Side-chain replacements in a nanobody directed at a Uma2 family endonuclease

The target is a Uma2 family endonuclease from Cytophagales.

Target sequence: METLVAPLLSDYEADRRKPMPSKNHAFIQMRISGTLFSCYASQFTILPEIRIEITGSDYTPDICIYPLIPFDSRHDEIRMTELPLTAIEILSPTQSVEELVAKFEVYFGAGVRSGWLVQPALQTIFLLTPDQKISVFHDELLVDPTTGIELNLSEVFQ

Starting nanobody, numbered sequentially along the chain: EVQLVESGGGVVQPGGSLRLSCAASGSTFESIESAWYRQAPGKQRELVALINIFGSITSADSVKGRFTISRVNAKDTVYLQMNSLRPEDTALYYCYMLLFIDGSARNYWGQGTLVTVSS

Predicted complex (target, then binder):
């Protein structure tokens, strides 16, 4: 009997380098994206589930924050070569914190300026920067100094 | 300390042109976004045109095809070329920049330059 090493992710999930969203992951992803859009749509472009290219590899952060980019229905991009200012990763039940930290290290090496690691079970967001400083936000206003973006966590975890 | 210096406002007849300029001076910085906003009497400030660090441009529908934002030397001077001016373009025009300095970003605003379009 051959013993197979089952992948942690399906083929589709491996191509995206992340699992399919759980209920809470999807809930949080929508709340963060919607709140950021409501507050910052005139200053930043909020792109959930966008594919970004880093040194020939593709990544799909849960949410990317870009400088303001116009919508242009005649010119679409299926893969961003420009990096976001901020990448947001929401921990799924089948992921580890170590896996997300490794992704952020790749993002920072390429030029992403901040990372938000969202831990739904703890209702907490960890803000990471390339200098390996971590700021922890729970039941308070998140402030990202690299963009000036503020996020009220009560609007995310309700 | 970073300062934004605006110029180019004035009085012009309908159909005329003006070119606004805004120069950022002070310390070394990286411009994430540069923009022109305007505010007419009794109205809220609105975005006119924005150019981001990637060179992508966002413009208000009311000025598309007439106003063009551009920048020189990547980051320290931004222009607004205003053609086919209309009386409704009369407003105080503000330069805006989102500047990244030493790991932090801050919003900077100019004092405003008045554009008046009248016969």
């Amino acid at each position: 009997m051959e013993t197979l090493v089952a992948p942690l992710l399906s083929d589709y999930e491996a191509d995206r380098r992340k699992p399919m969203p759980s209920k809470n992951h999807a809930f949080i992803q929508m709340r963060i994206s919607g709140t950021l859009f409501s507050c910052y749509a005139s200053q930043f472009t909020i792109l959930p589930e966008i594919r970004i290219e880093i040194t020939g590899s593709d990544y799909t952060p849960d949410i990317c924050i870009y400088p303001l980019i116009p919508f242009d229905s005649r010119h679409d991009e299926i893969r961003m070569t420009e990096l976001p200012l901020t990448a947001i990763e929401i921990l799924s039940p089948t992921q580890s914190v170590e896996e997300l930290v490794a992704k952020f290290e790749v993002y920072f090496g390429a030029g992403v300026r901040s990372g938000w690691l969202v831990q739904p079970a703890l209702q907490t967001i960890f803000l990471l920067t390339p200098d390996q400083k971590i700021s922890v936000f729970h039941d308070e206003l998140l402030v990202d100094p690299t963009t000036g973006i503020e996020l009220n966590l009560s609007e995310v975890f309700q | 300390e970073v300062q934004l210096v605006e110029s180019g406002g004035g009085v012009v007849q309908p159909g005329g042109s003006l070119r606004l300029s805004c120069a950022a001076s002070g310390s070394t910085f990286e411009s994430i976004e540069s923009a022109w906003y305007r505010q007419a009497p009794g109205k809220q400030r609105e975005l006119v045109a924005l150019i981001n660090i990637f060179g992508s441009i966002t413009s208000a529908d009311s000025v598309k095809g007439r106003f063009t934002i551009s920048r020189v030397n990547a980051k320290d001077t931004v222009y607004l070329q205003m053609n086919s001016l209309r009386p409704e373009d009369t407003a105080l025009y503000y330069c805006y920049m989102l500047l990244f300095i030493d790991g932090s970003a801050r919003n900077y605003w100019g004092q405003g330059t008045l554009v008046t379009v009248s016969s």

All structures and binding outcomes described here are computed predictions, not measurements.

1. The nanobody replacements Ile32Tyr + Leu98Phe + Ala105Thr rank far worse than the starting design, which remains the baseline. Originally, Ile32 in CDR1 rests against target Pro67 and Leu85. In CDR3, Leu98 meets target Phe44, while Ala105 touches target Thr147 and forms a backbone hydrogen bond with Pro145. The variant cannot be placed reliably on the target. Each new side chain is larger, so crowding is plausible, but no single replacement can be blamed.

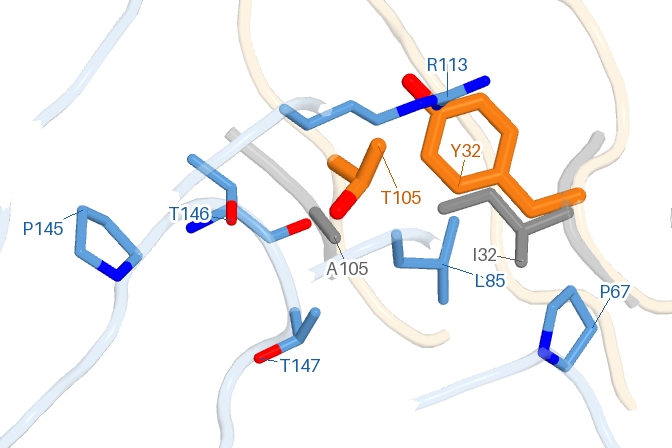
Ile32Tyr and Ala105Thr overlaid on the baseline pose, with old side chains gray, new ones orange, and target Pro67, Leu85, Arg113 and Pro145 to Thr147 blue. The close-ups each come from a single predicted structure, whose polar contacts are dashed; the text follows the consensus of the predictions, so the two can differ.

2. Ser56Tyr, in CDR2, comes out far behind in the prediction and is discarded. The serine only grazes target Pro70, and with tyrosine the model finds no dependable binding arrangement. The large ring may be hard to accommodate among its present neighbours, although the contacts do not establish this.

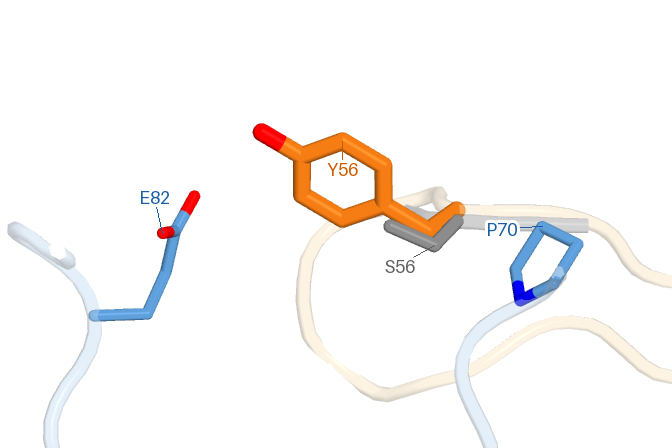
Ser56Tyr overlaid on the baseline pose, beside target Pro70 and Glu82.

3. With Glu33Gln + Thr58Ile, predicted affinity rises sharply, and the pair enters the baseline. Glu33 lies against target Pro67 and hydrogen-bonds to the Leu68 backbone, whereas Gln33 bonds to the backbones of both Gln43 and Leu68. Thr58 touches only target Leu68, but Ile58 extends along Leu68, Ile69 and Pro70, and binder Ser56 now settles against Pro70. A neutral amide, which both donates and accepts hydrogen bonds, probably suits backbone groups better than a carboxylate does, and isoleucine matches the nonpolar loop. Their contributions cannot be separated.

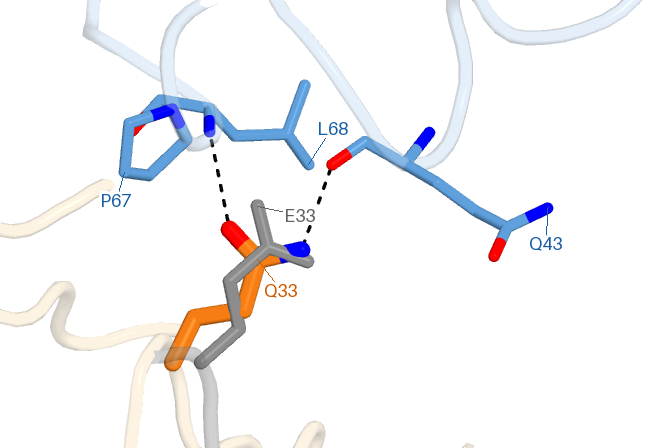
Glu33Gln with target Gln43, Pro67 and Leu68.

4. Phe54Gly is predicted to be severely damaging and is not kept. In the baseline, this CDR2 ring lies against target Tyr66, Pro67 and Glu82; without it, the modelled complex becomes uncertain. Glycine removes the whole side chain and loosens the backbone, and either effect could account for the loss.

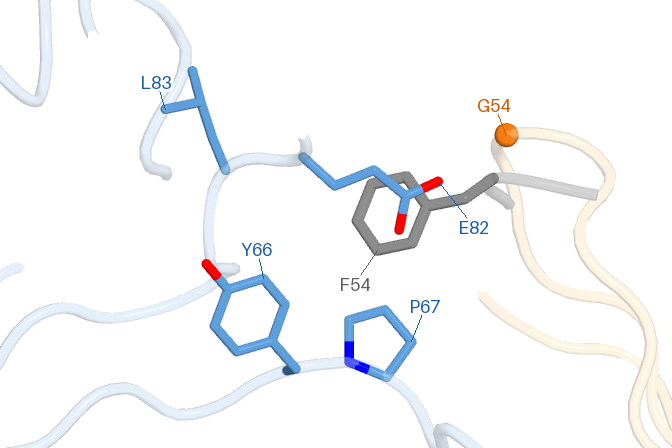
Phe54Gly with target Tyr66, Pro67, Glu82 and Leu83.

5. Ser56Tyr, now made alongside Gln33 and Ile58, ranks better and joins the baseline. Where serine reaches only target Pro70, tyrosine contacts Ile69, Pro70 and Glu82 and hydrogen-bonds to Glu77 and Glu82. A ring tipped with a hydroxyl seems well suited to a nonpolar patch bordered by acids. The same replacement ranks far worse in step 2, so its benefit depends on one or both replacements from step 3, perhaps because they seat CDR2 more securely.

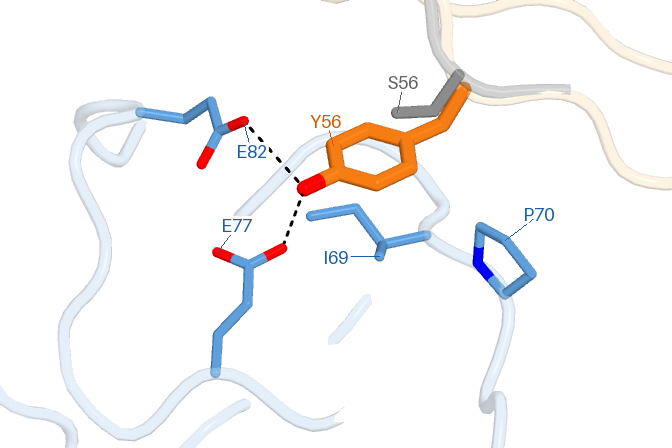
Ser56Tyr with target Ile69, Pro70, Glu77 and Glu82.

6. Tyr56Leu + Leu98Phe + Phe100Met underperforms heavily in silico, leaving the baseline unchanged. Leu56 still touches target Ile69 and Pro70 but cannot hydrogen-bond to the glutamates. In CDR3, Met100 keeps the contact with target Thr146 and loses that with Arg113, while Phe98 reaches target Thr147 as well as Phe44. The losses at positions 56 and 100 are likely contributors, though the bulkier Phe98 may also carry a cost.

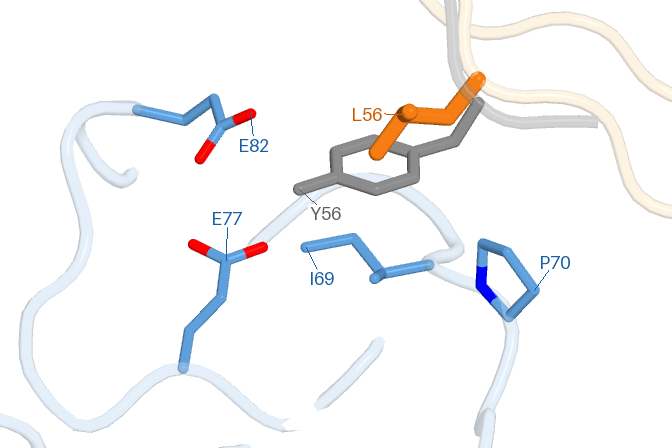
Tyr56Leu beside target Ile69, Pro70, Glu77 and Glu82.

7. Predicted affinity falls with Phe54Trp, so phenylalanine stays. The indole retains target Tyr66, Pro67 and Glu82 and adds Ile69, but the nearby binder residue Asn52 loses its contact with Pro67. This exchange does not clearly explain the decline, and it shows that reaching more of the target need not improve a prediction.

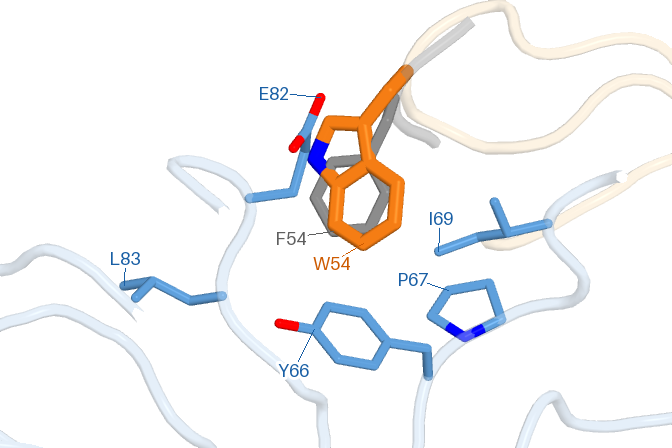
Phe54Trp with target Tyr66, Pro67, Ile69, Glu82 and Leu83.

8. Leu98Arg ranks far worse and is set aside. Arginine preserves leucine's contact with target Phe44 and adds hydrogen bonds to Gln43 and the Thr147 backbone, while binder Asn107 loses its own bond to Gln43. The new bonds probably fail to repay the cost of drawing a charged group out of water and into a site beside an aromatic ring.

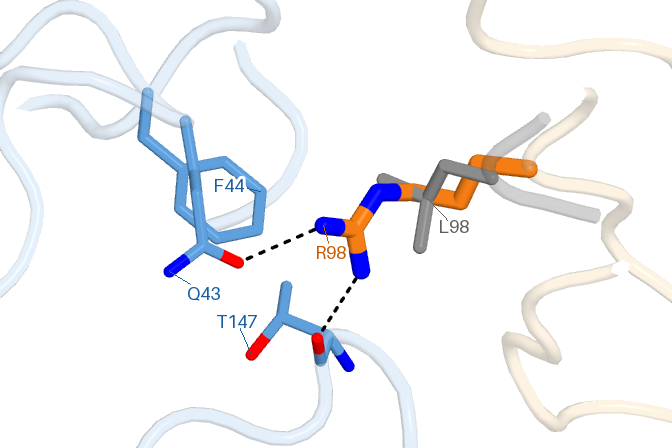
Leu98Arg with target Gln43, Phe44 and Thr147.

9. Phe54Val + Ala105Leu comes out far behind in the prediction, and the baseline stands. No trustworthy complex emerges. Valine is probably too short to cover target Tyr66, Pro67 and Glu82 as the ring does, consistent with the glycine result. Ala105 only skims target Pro145 to Gly148 in this baseline, and leucine might crowd that loop, but its effect is not isolated.

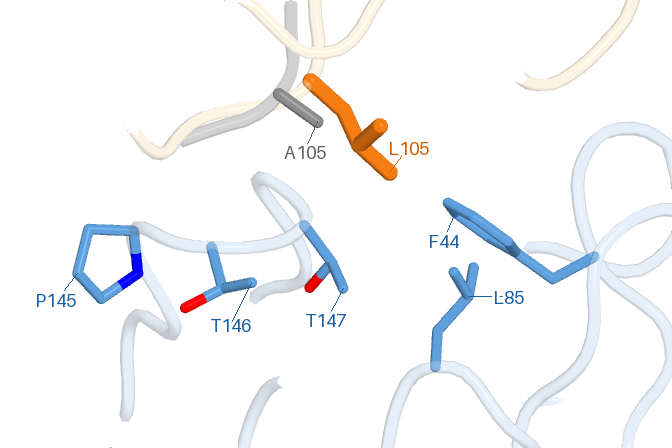
Ala105Leu with target Phe44, Leu85 and Pro145 to Thr147.

10. Phe54Trp + Leu98Met + Gly103Asn outperforms the baseline in silico, and all three replacements are carried forward. Trp54 adds target Ile69 and Leu83 to the contacts made by phenylalanine, while binder Asn52 again loses target Pro67. Met98 lies against target Phe44 as leucine does, and position 103 stays peripheral, with asparagine just brushing target Thr146. Since Phe54Trp alone ranks worse in step 7, the gain requires at least one of its companions. Flexible methionine may let the interface settle differently, but the contacts leave the cause open.

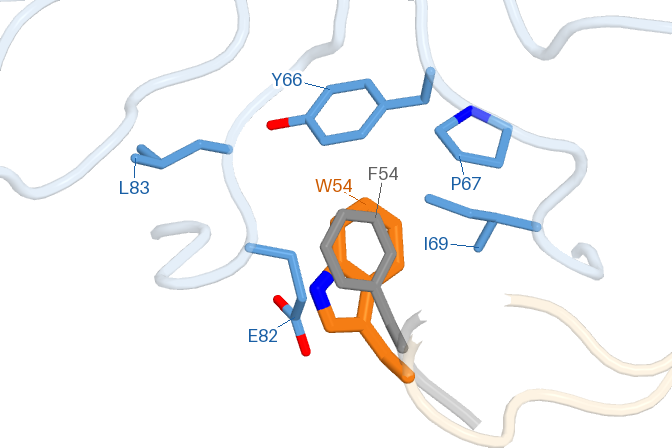
Phe54Trp among target Tyr66, Pro67, Ile69, Glu82 and Leu83.

11. Tyr56Ser + Ser104Pro ranks worse than the new baseline and is dropped. Serine at position 56 keeps target Pro70 but gives up the contact with Glu82 and the hydrogen bonds to Glu77 and Glu82. In CDR3, Ser104 bonds to the backbone of target Pro145, whereas proline, which has no hydrogen-bond donor, sits only loosely against that loop. Either loss of polar contact could explain the decline.

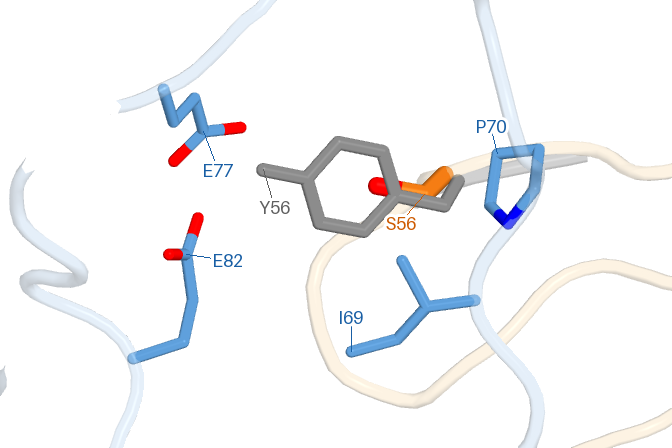
Tyr56Ser with target Ile69, Pro70, Glu77 and Glu82.

12. Predicted affinity falls steeply with Ile32Asp + Tyr56His + Ser104Leu, and none is retained. The variant's position on the target is uncertain, so any explanation rests on the baseline contacts. Aspartate would bring a charge against nonpolar target Pro67 and Leu85. Histidine may be too short to reach Glu77 and Glu82, and leucine lacks the serine hydroxyl that may supply the bond to target Pro145.

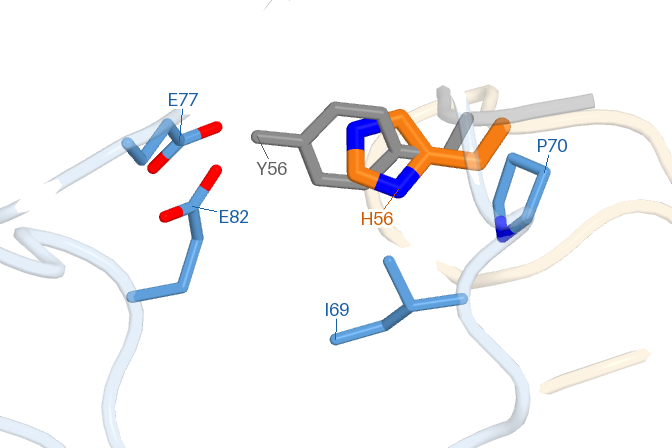
Tyr56His near target Ile69, Pro70, Glu77 and Glu82.

13. Ile32Leu + Ile53Gln + Trp54Glu is predicted to be highly damaging and is rejected. The model cannot settle on a binding geometry. Trp54Glu is the most obvious suspect, because it strips a broad ring from target Tyr66, Pro67, Ile69 and Leu83 and would put a negative charge near Glu82. Leu32 alters the branching beside target Pro67 and Leu85, and Ile53 has only marginal contact with target Pro67 and Arg113, but neither replacement can be cleared.

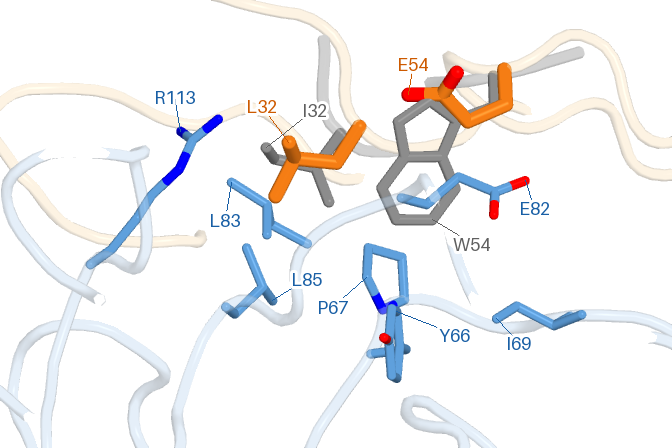
Trp54Glu and Ile32Leu with target Tyr66, Pro67, Ile69, Glu82, Leu83, Leu85 and Arg113.

14. Ala105Trp underperforms by a wide margin in silico, so alanine remains. The backbone hydrogen bond to target Thr146 survives, and the indole gains a contact with Leu85. Elsewhere, however, binder Ile58 loses target Ile69, and binder Phe100 loses target Thr146. Losses in both CDR2 and CDR3 suggest that making room for the ring shifts the nanobody as a whole.

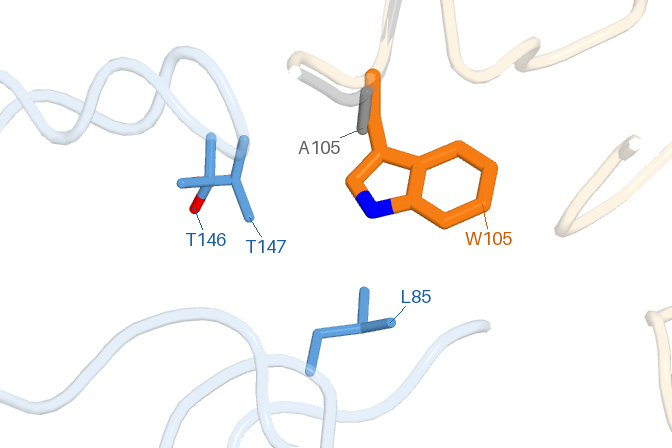
Ala105Trp with target Leu85, Thr146 and Thr147.

15. Ile32Val + Ile58Leu + Asn107Arg comes out behind in the prediction and is not adopted. The shorter Val32 holds target Pro67 but loses Leu85, which binder Phe100 now touches. Leu58 meets the same target residues as isoleucine, Leu68 to Pro70. Asn107 scarcely reaches target Gln43 in this baseline, whereas arginine hydrogen-bonds to it and to the Thr147 backbone. A looser fit at position 32 or the cost of confining a charged side chain may outweigh those bonds.

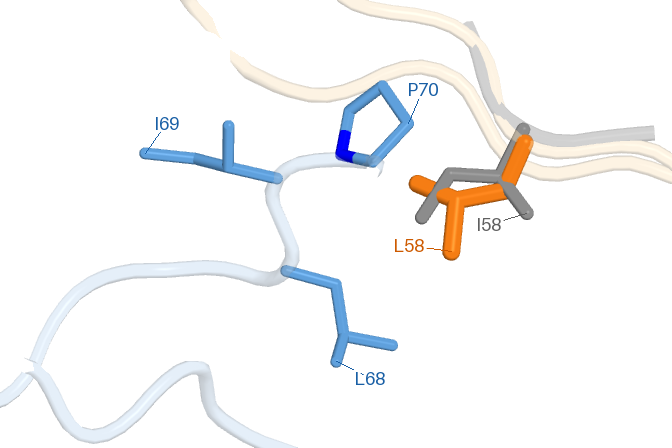
Ile58Leu along target Leu68, Ile69 and Pro70.

16. Leu50Lys + Tyr56Arg + Phe100Gln ranks far worse, and the baseline is kept. The predicted complex is unreliable. Lysine would place a charge where Leu50 meets target Leu68, and glutamine removes the ring that lies against target Arg113 and Thr146. Arg56 could in principle pair with target Glu77 or Glu82, but any such attraction is insufficient to rescue this combination.

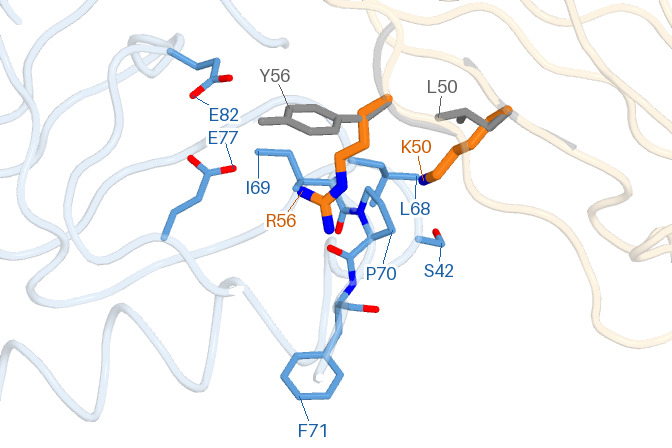
Tyr56Arg and Leu50Lys overlaid on the baseline pose, with target Ser42, Leu68 to Phe71, Glu77 and Glu82.

17. Gln33Leu + Ser104Leu produces a large fall in predicted affinity and is discarded. In the baseline, Gln33 hydrogen-bonds to the target backbone at Gln43 and Leu68, and Ser104 does so at Pro145. Leucine side chains cannot form such bonds, and the variant has no well-defined placement. Covering backbone groups without offering them a polar partner is a likely penalty.

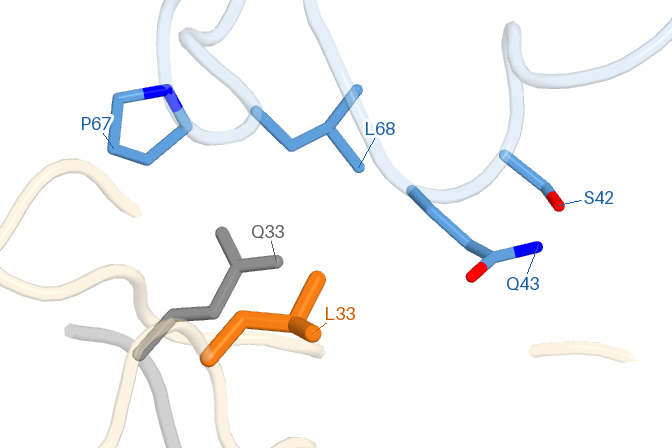
Gln33Leu with target Ser42, Gln43, Pro67 and Leu68.

18. Asn52Tyr + Tyr56Trp is predicted to be strongly damaging, leaving the baseline as it is. The model gives no credible arrangement for the complex. Compact Asn52 hydrogen-bonds to the backbone of target Leu68, a geometry that tyrosine is unlikely to reproduce. Tryptophan at position 56 lacks a hydroxyl to offer target Glu77 and Glu82, and the two enlarged side chains may also crowd CDR2.

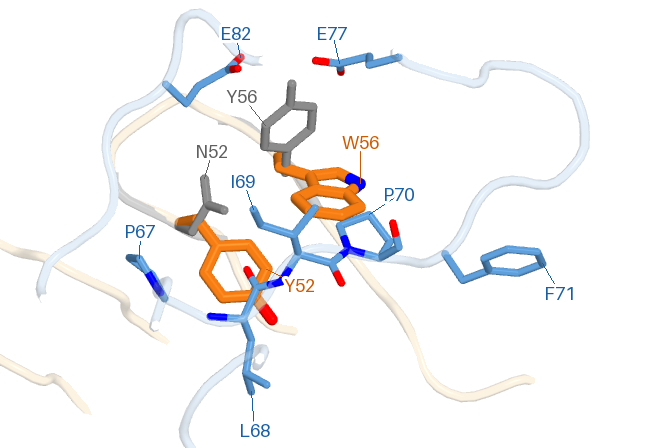
Tyr56Trp and Asn52Tyr overlaid on the baseline pose, with target Pro67 to Phe71, Glu77 and Glu82.

The best design overall is the baseline established in step 10, carrying Glu33Gln + Phe54Trp + Ser56Tyr + Thr58Ile + Leu98Met + Gly103Asn. It ranks far better than the starting nanobody, and its interface is predicted with confidence.

Final sequence: EVQLVESGGGVVQPGGSLRLSCAASGSTFESIQSAWYRQAPGKQRELVALINIWGYIISADSVKGRFTISRVNAKDTVYLQMNSLRPEDTALYYCYMMLFIDNSARNYWGQGTLVTVSS

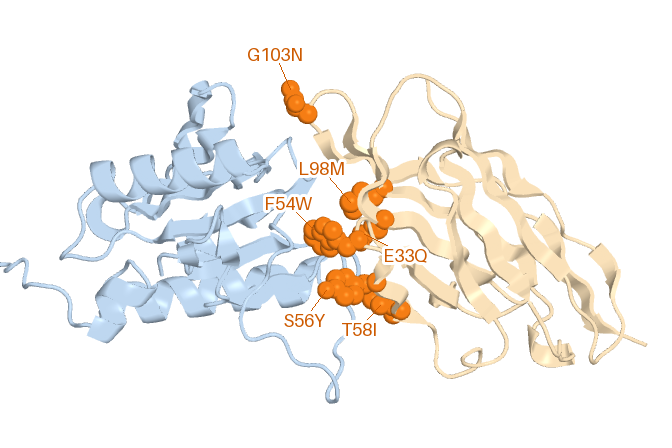
The final complex, with the target pale blue, the binder pale orange and side chains that differ from the start as orange spheres.

The predictions favor a binder that covers the target's Tyr66 to Pro70 segment with nonpolar side chains while hydrogen-bonding to its backbone. Binder Ile32, Leu50 and Ile58 provide the cover, and the neutral amides of Gln33 and Asn52 provide the bonds. Position 54 calls for an aromatic ring, with tryptophan coming out ahead only in the company of Met98 and Asn103. Once Gln33 and Ile58 are present, position 56 favors tyrosine, which spans target Pro70 and the acidic pair Glu77 and Glu82.

In CDR3, the favored pattern is methionine or leucine at position 98 against target Phe44, phenylalanine at 100 against target Arg113 and Thr146, and small residues at 104 and 105 bonding to the target backbone at Pro145 and Thr146. Binder Glu30, in CDR1, forms a salt bridge with target Arg113 in both the starting and final models, although no step tests its importance.

The predictions disfavor removing the ring at position 54, placing arginine at 98 and adding bulk at 105. Combinations that put charges on nonpolar contacts or exchange hydrogen-bonding side chains for leucine also rank poorly. Added contacts do not guarantee a better prediction, and a replacement that ranks worse on one baseline can rank better once its neighbours change.